# Mutating a helical minibinder against a bacterial PhnB-like domain

The target is a bacterial PhnB-like domain-containing protein: MIQQKITPCLWVEKDAKSVAEYYLSIFKDGKLKDYRLFTKMPKDGNPDSDDLSGEFETAVMDLAGVEFSILAAGPLFKFNEAISLVINCKDQAEVDYYWDALTTNGGEEGPCGWCKDKYGLSWQVVPTEYFDLIHNSDPVISRKAMMNTFKQKKLIISELK

The starting design is an 88-residue minibinder: MSKKEERKELLYVLARILMNIVMAYFLKVERTGNTDNEDEFEELLEETVDAFVEAVAREQDDDDDDDVDERLERLPQLIRRLAKYLTP

Folding the sequences together gives this model.
Amino acid sequence: MIQQKITPCLWVEKDAKSVAEYYLSIFKDGKLKDYRLFTKMPKDGNPDSDDLSGEFETAVMDLAGVEFSILAAGPLFKFNEAISLVINCKDQAEVDYYWDALTTNGGEEGPCGWCKDKYGLSWQVVPTEYFDLIHNSDPVISRKAMMNTFKQKKLIISELK
Amino acid sequence: MSKKEERKELLYVLARILMNIVMAYFLKVERTGNTDNEDEFEELLEETVDAFVEAVAREQDDDDDDDVDERLERLPQLIRRLAKYLTP
Repeated sequence: MIQQKITPCLWVEKDAKSVAEYYLSIFKDGKLKDYRLFTKMPKDGNPDSDDLSGEFETAVMDLAGVEFSILAAGPLFKFNEAISLVINCKDQAEVDYYWDALTTNGGEEGPCGWCKDKYGLSWQVVPTEYFDLIHNSDPVISRKAMMNTFKQKKLIISELK
Repeated sequence: MSKKEERKELLYVLARILMNIVMAYFLKVERTGNTDNEDEFEELLEETVDAFVEAVAREQDDDDDDDVDERLERLPQLIRRLAKYLTP
């Protein structure tokens, strides 16, 4: 078994277990590997705080064969578009599934296959056929795929052809 | 890896870069409401798409390596011009 040398760590405001359960409800082959709750921590993740009513949580989960850690340590940091996770979908049904799962209940649709989930983490939900279309040697096919992608939010394969 | 395979991989990378630049531009417009350069950006985008499509088609030919290399040099320059619209 190859040891995973790089593990994404997700900073979230609170409730690392609920965050993990949310992603595991989407990536159904995943699993929660660890959860820890630390009490009597500085409030709101402020290391200089004299108020020790805060809580600090960690979780470790597998999503689609990749191990992630979650750090729930207050509202200091927020996700942005500078990092995103790409879901390579085999067909339109997988695109629809992940897009709906990520963009509902607090998520947000974005352009060109991008979206945000309810925690503000950025995703790209991309069918693998998309790459065959934009690299097609027939310029009518490739131009149509590229231009139509630029007009979409969720990628819809039939509308790229 | 052959030159032909290297060119195909370059075109793949350039397509990914182009898609992300277009996404970033439209997201910037949505968040700022600033459409001052939208027509100019879209016109350059269409030029860039046409150049990409032509480069992909020519890569399938047995054309002279120098001709293919000239086409591939154009794409990064067009993409760089598009990326200038991502700044304030």

All structures and binding outcomes here are computer predictions, and none comes from an assay.

Two binder helices meet a largely helical stretch of the target, from Tyr130 to Phe150. Helix 1 lays Tyr12 against target Phe131 and His135, then runs past Phe150 toward Pro111, Cys112, Trp114 and Glu81. Helix 2 covers target Pro139, Arg143, Met146 and Met147, with binder Asp50 forming a salt bridge to Arg143. Binder Leu18, Met19, Val22, Leu45 and Val49 gather around target Phe150.

Each mutant is built on and compared with the template, the best design so far. Mutations always refer to binder residues.

## Leu27→Val

Leu27, on helix 1, rests against target Glu81. Applied to this binder, Leu27→Val is predicted to be neutral for binding. The shorter valine touches target Pro111 instead, so one modest contact seems to replace another. The template keeps leucine.

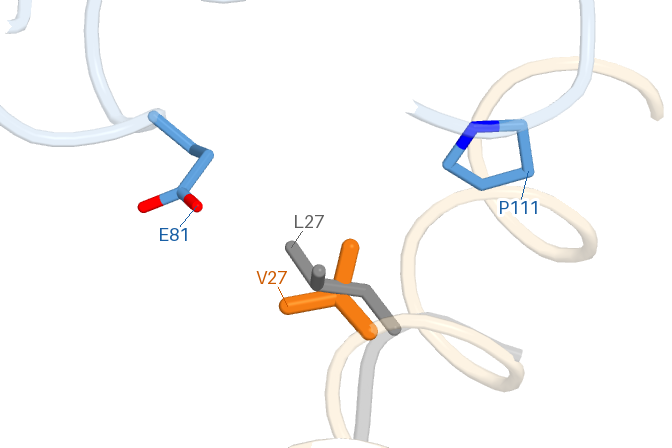
Leu27→Val beside target Glu81 and Pro111, with the old side chain gray, the new one orange and target residues blue. The close-ups each come from a single predicted structure, whose polar contacts are dashed; the description keeps to bonds found in a majority of the models.

## Met19→Asn

Met19, on helix 1, lies against target Tyr130, Thr149 and Phe150. In simulations of the complex, the Met19→Asn mutant is predicted to bind about as favorably as the template. Asparagine gives up those contacts but hydrogen-bonds to the backbone of target Cys112, while binder Leu18, Asn20 and Phe26 pick up target Met146, Trp114 and Cys112, respectively. These gains may offset the lost packing. Methionine stays.

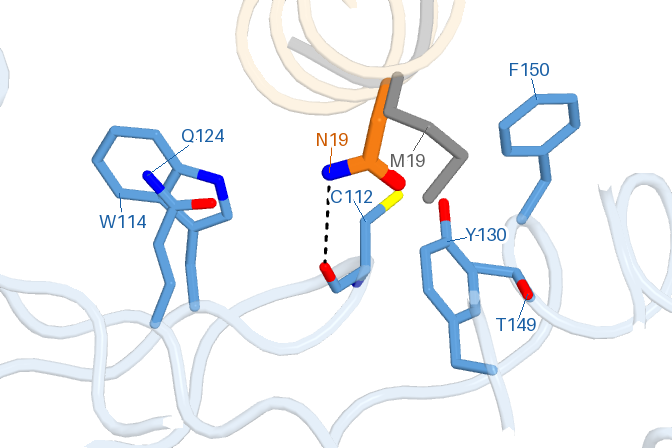
Met19→Asn among target Cys112, Trp114, Tyr130, Thr149 and Phe150.

## Tyr12→Asp

Tyr12, early in helix 1, leans on target Phe131 and His135. The Tyr12→Asp form of the binder is expected to grip the target more tightly. Aspartate still touches Phe131 and now hydrogen-bonds to His135. Binder Lys8 also reaches His135, Val22 meets target Cys112, and Phe52 meets target Ile134. A carboxylate is a good partner for a histidine ring, and removing the bulky tyrosine may let the helices settle closer. This mutant becomes the template.

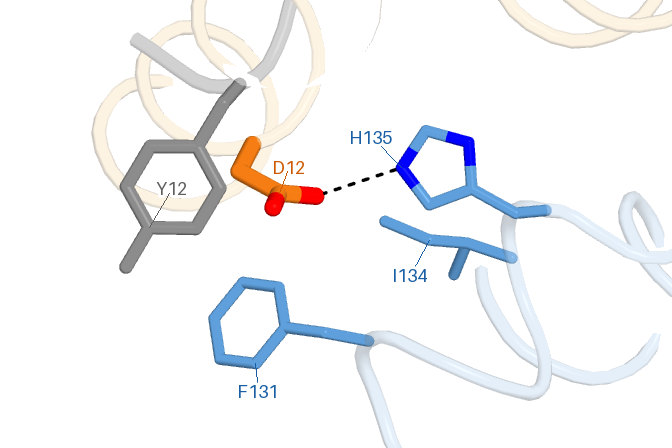
Tyr12→Asp next to target Phe131, Ile134 and His135.

## Leu45→Arg + Phe52→Trp

Both positions are on helix 2, where Leu45 touches target Phe150 and Phe52 covers Ile134 and Met146. Predicted recognition of the target is poorer in this mutant. The model cannot place it with confidence, so its contacts are unknown. Arginine brings a charge to a hydrophobic patch and tryptophan needs extra room, and either could be responsible. Neither is kept.

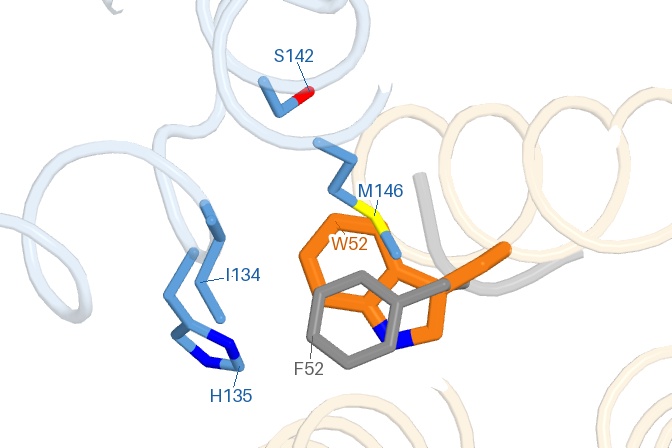
Phe52→Trp with target Ile134, His135, Ser142 and Met146.

## Arg31→Gln

Arg31, on helix 1, forms a salt bridge with target Glu81 but also sits near the like-charged Lys116. Arg31→Gln is predicted to leave binding about the same. Glutamine only grazes Glu81. Removing the charge removes an attraction and a repulsion together, and the two may roughly cancel. The template is unchanged.

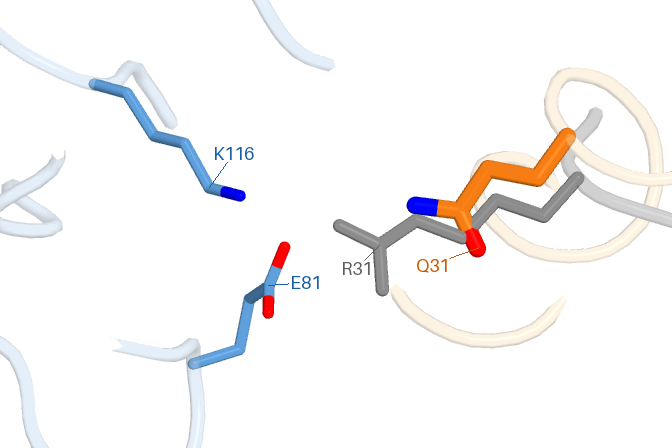
Arg31→Gln near target Glu81 and Lys116.

## Leu45→Ser

Here Leu45, the helix 2 neighbor of target Phe150, changes alone. In simulations, the Leu45→Ser mutant is predicted to bind less favorably than the template. No reliable binding arrangement emerges. A small polar side chain probably cannot cover the aromatic ring as leucine does, and serine also favors helices less. The arginine in the earlier mutant may likewise have suffered from replacing a hydrophobic group. Leucine stays.

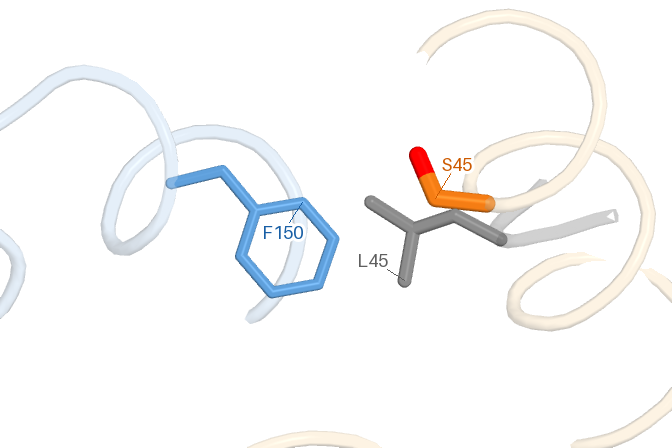
Leu45→Ser opposite target Phe150.

## Phe26→Lys + Glu59→Val

Phe26, on helix 1, rests on target Pro111, while Glu59, on helix 2, has no lasting contact with the target. This form of the binder is predicted to grip far more tightly. Lys26 keeps the Pro111 contact and adds a hydrogen bond to the backbone of target Phe150, and binder Leu27 now touches Pro111 too. Val59 stays clear of the target.

Lysine suits such a spot because its hydrocarbon stem can lie along a proline ring while its amino group reaches a carbonyl. That is a plausible explanation, but neither mutation is tested alone. Both enter the template.

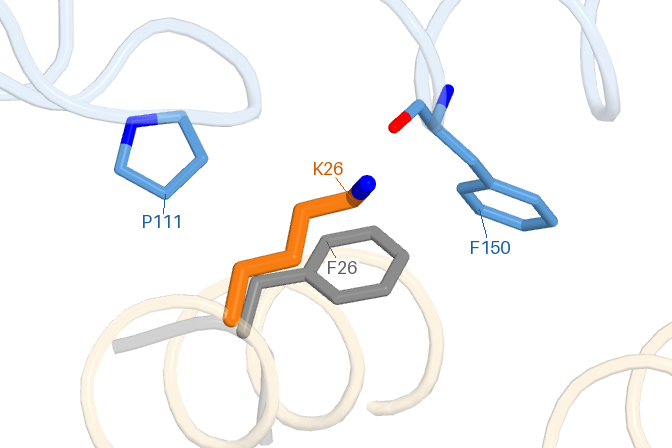
Phe26→Lys with target Pro111 and Phe150.

## Asp12→Glu + Leu45→Gly

Asp12 touches target Phe131 and hydrogen-bonds to His135, and Leu45 adjoins Phe150. In this mutant, computed recognition of the target is poorer. Glu12 preserves the hydrogen bond and lies against both rings. Gly45 has no side chain to offer Phe150, and binder Met19 loses target Tyr130 and Thr149. Given the serine result, loss of leucine is the likelier cause, although the longer acid at position 12 may contribute. Both mutations are dropped.

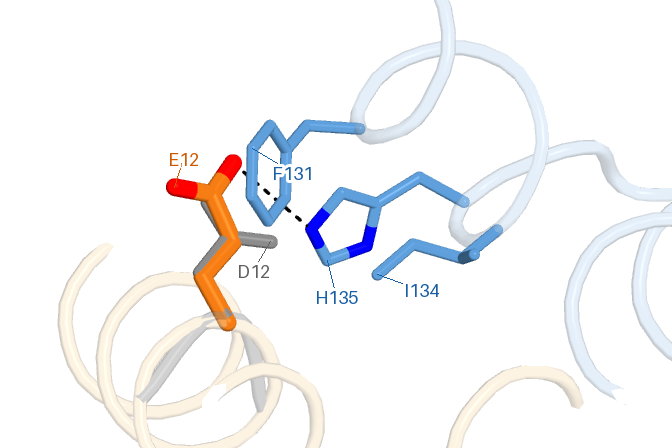
Asp12→Glu next to target Phe131, Ile134 and His135.

## Val22→Leu + Leu27→Ala + Arg31→Tyr

All three positions are on helix 1. Val22 sits against target Cys112 and Phe150, Leu27 touches Glu81 and Pro111, and Arg31 pairs with Glu81 near Lys116. Together, the mutations are predicted to be highly detrimental to binding. The model finds no trustworthy placement for the mutant. Positions 27 and 31 have each tolerated a substitution, which casts suspicion on crowding by Leu22, but alanine and tyrosine are untested on their own. The template stands.

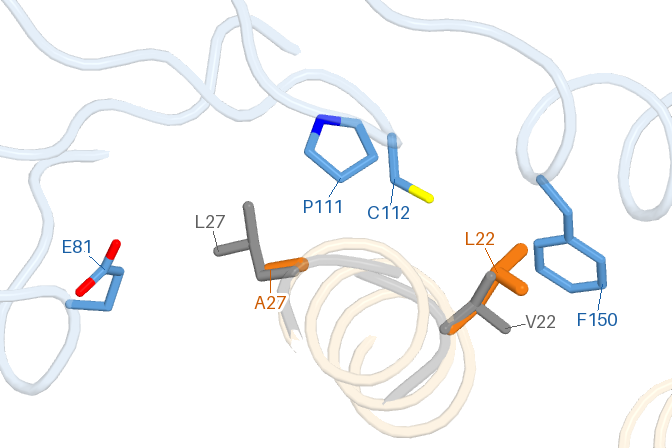
Val22→Leu and Leu27→Ala, overlaid on the template's position, with target Glu81, Pro111, Cys112 and Phe150.

## Val49→Trp

Val49, in the middle of helix 2, is surrounded by target Arg143, Met146, Met147 and Phe150. In simulations, the Val49→Trp mutant is predicted to bind far less favorably than the template. Its position on the target is uncertain. Tryptophan is hydrophobic like valine, so the likely problem is size: a large, rigid ring in this enclosed space would push the surfaces apart. Valine is retained.

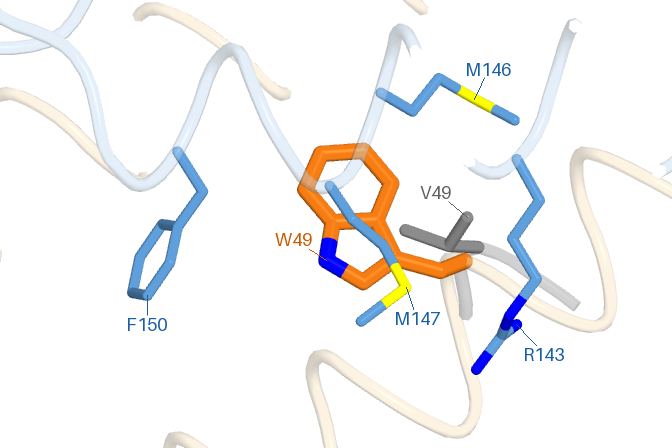
Val49→Trp among target Arg143, Met146, Met147 and Phe150.

## Leu27→Lys + Ala57→Gln

Leu27 touches target Glu81 and Pro111, whereas Ala57, late in helix 2, makes no steady contact. The doubly mutated binder is expected to hold the target more tightly. Lys27 forms a salt bridge with target Glu108. Gln57 hydrogen-bonds to the backbone of target Asn136 and Ser137 and rests on Pro139. Elsewhere, binder Glu46 gains a salt bridge with target Arg143, while Arg31 leaves both Glu81 and Lys116.

Longer polar side chains seem to reach partners that the old ones could not, though their shares of the gain cannot be separated. Both are carried forward.

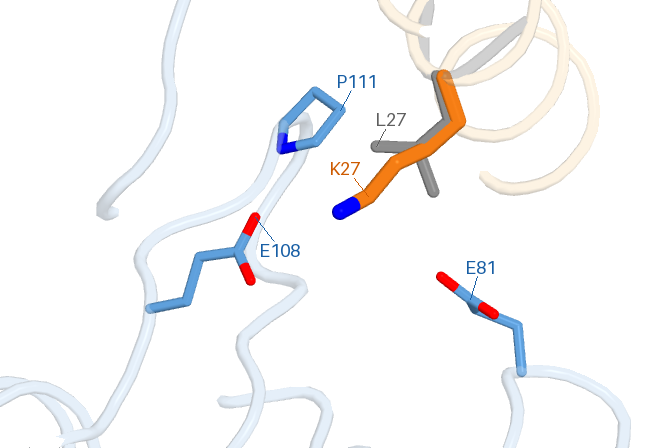
Leu27→Lys with target Glu81, Glu108 and Pro111.

## Lys8→Arg

Lys8, near the start of helix 1, lies against target His135. Predicted recognition is intact in the Lys8→Arg mutant, with no clear gain. Arginine keeps that contact and adds a salt bridge to target Asp132. An ion pair at the edge of an interface may be worth little because water competes for both charges. The template keeps lysine.

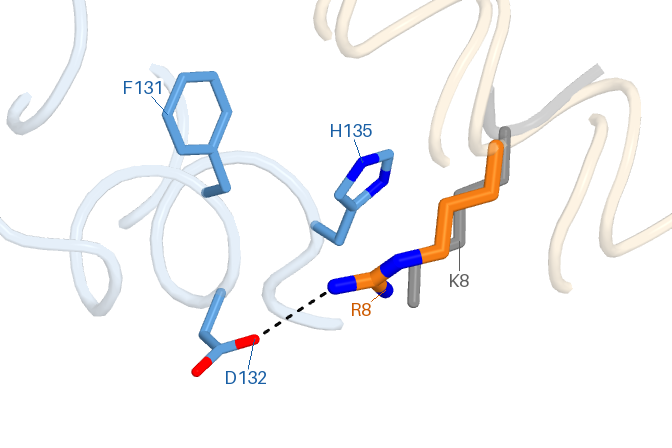
Lys8→Arg near target Phe131, Asp132 and His135.

## Lys26→Leu + Gln57→Ile

Lys26 and Gln57 each combine a proline contact with hydrogen bonding to the target backbone, at Phe150 and at Asn136 and Ser137, respectively. Applied to the template, this pair is predicted to be detrimental to binding. Leu26 still touches target Pro111 and Ile57 still touches Pro139, but the hydrogen bonds are gone. Binder Lys27 also comes near the like-charged target Lys116. The result suggests that the polar tips matter at one or both positions. Neither mutation is kept.

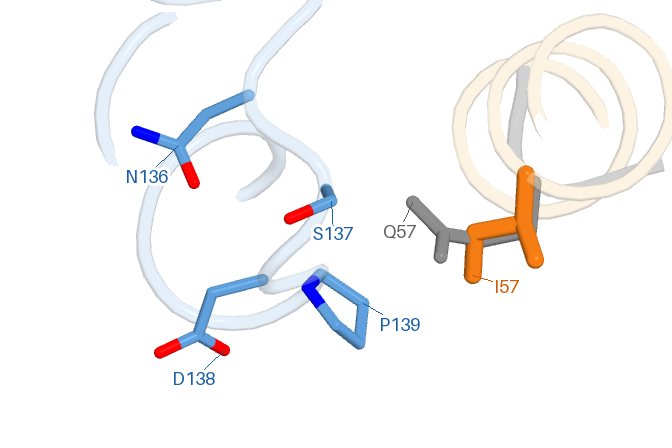
Gln57→Ile beside target Asn136, Ser137, Asp138 and Pro139.

## Val13→Arg + Leu18→Ile + Gln60→Asn

On helix 1, Val13 has no regular target partner and Leu18 touches target Phe150. On helix 2, Gln60 by now hydrogen-bonds to the backbone of target His135. In simulations, this mutant is predicted to bind more favorably than the template. Arg13 remains out of contact, Ile18 still touches Phe150, and Asn60 makes the same hydrogen bond, so the contacts do not explain the gain. All three mutations join the template.

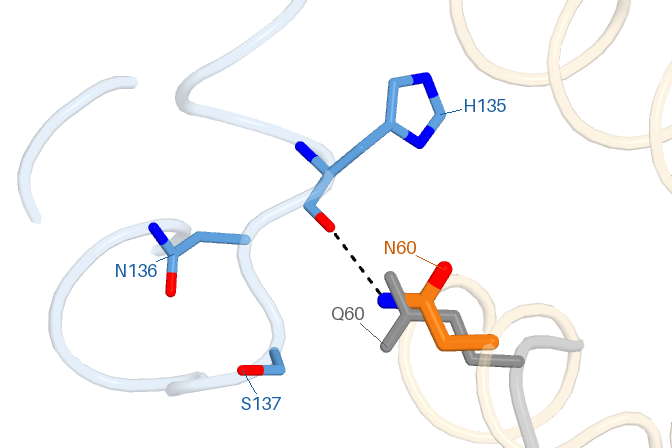
Gln60→Asn beside target His135, Asn136 and Ser137.

## Met23→Gln + Phe52→Leu

Met23, on helix 1, spans target Pro111, Cys112 and Trp114, and Phe52 covers Ile134 and Met146. This form of the binder is predicted to grip less tightly. Gln23 keeps the same neighbors but brings a polar amide to a mostly nonpolar patch. Leu52 retains Met146 and loses Ile134. Either change could account for the decline, and both are discarded.

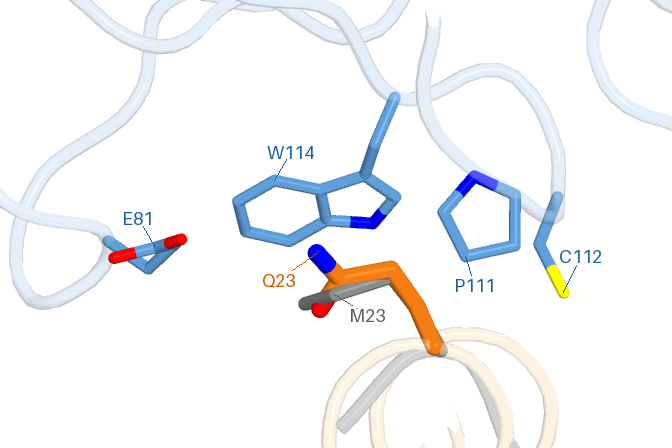
Met23→Gln with target Glu81, Pro111, Cys112 and Trp114.

## Glu54→Asp + Arg58→Lys

Glu54 and Arg58 lie on helix 2, and neither makes sustained contact with the target. Modelled recognition is essentially unchanged in this mutant. The new side chains keep the same charges and also stay off the interface, which probably explains the lack of effect. The template is retained.

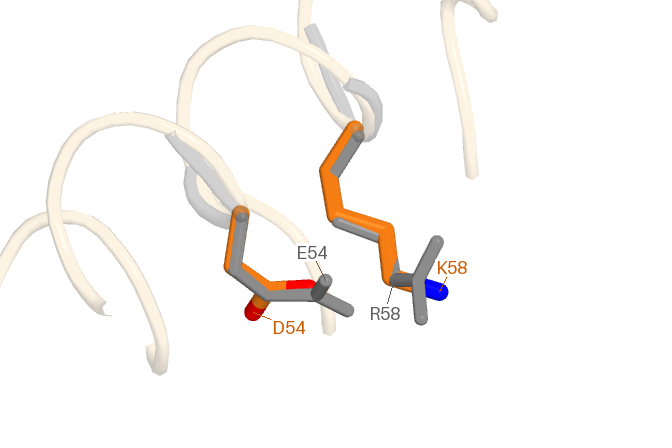
Glu54→Asp + Arg58→Lys, with no target residue close enough to draw.

## The resulting design

The best design carries Tyr12→Asp + Val13→Arg + Leu18→Ile + Phe26→Lys + Leu27→Lys + Ala57→Gln + Glu59→Val + Gln60→Asn. It is predicted to bind far better than the starting design, with a confidently modelled interface.

Its sequence is: MSKKEERKELLDRLARIIMNIVMAYKKKVERTGNTDNEDEFEELLEETVDAFVEAVQRVNDDDDDDDVDERLERLPQLIRRLAKYLTP

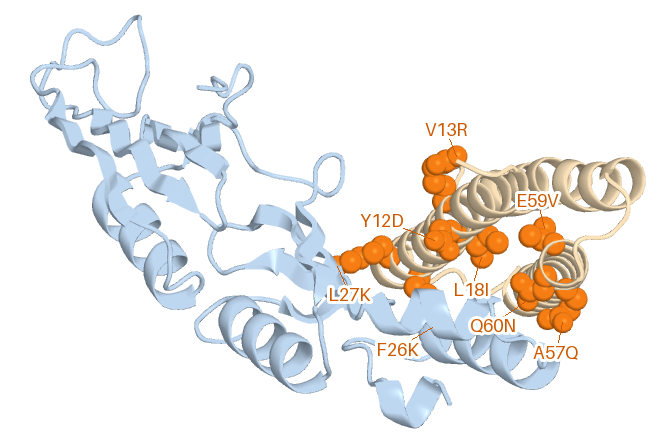
The final complex, with the target pale blue, the binder pale orange and side chains that differ from the start as orange spheres.

## What this target wants from a binder

The predictions favor a closely fitted hydrophobic center around target Phe150 and Met146, supplied by binder Ile18, Val22, Leu45, Val49 and Phe52, with Met23 over target Pro111, Cys112 and Trp114. The clearest evidence is for leucine at 45 and a compact side chain at 49. Support for Val22, Met23 and Phe52 comes only from combined mutations.

Around that center, they favor polar side chains that reach specific partners: Asp12 to target His135, Lys26 to the Phe150 backbone, and Gln57 to the Asn136 backbone. Of these, only Asp12 shows a benefit in isolation. Binder Asn60 also bonds to the target backbone, at His135, and Glu46 and Asp50 pair with target Arg143.

Outlying salt bridges appear less important. Adding one at binder position 8 or removing one at 31 changes little, and in the final model Lys27 rests on target Pro111 without its bridge to Glu108. The predictions argue mainly against bulk at 49, polar or missing side chains at 45, and making both 26 and 57 purely hydrophobic.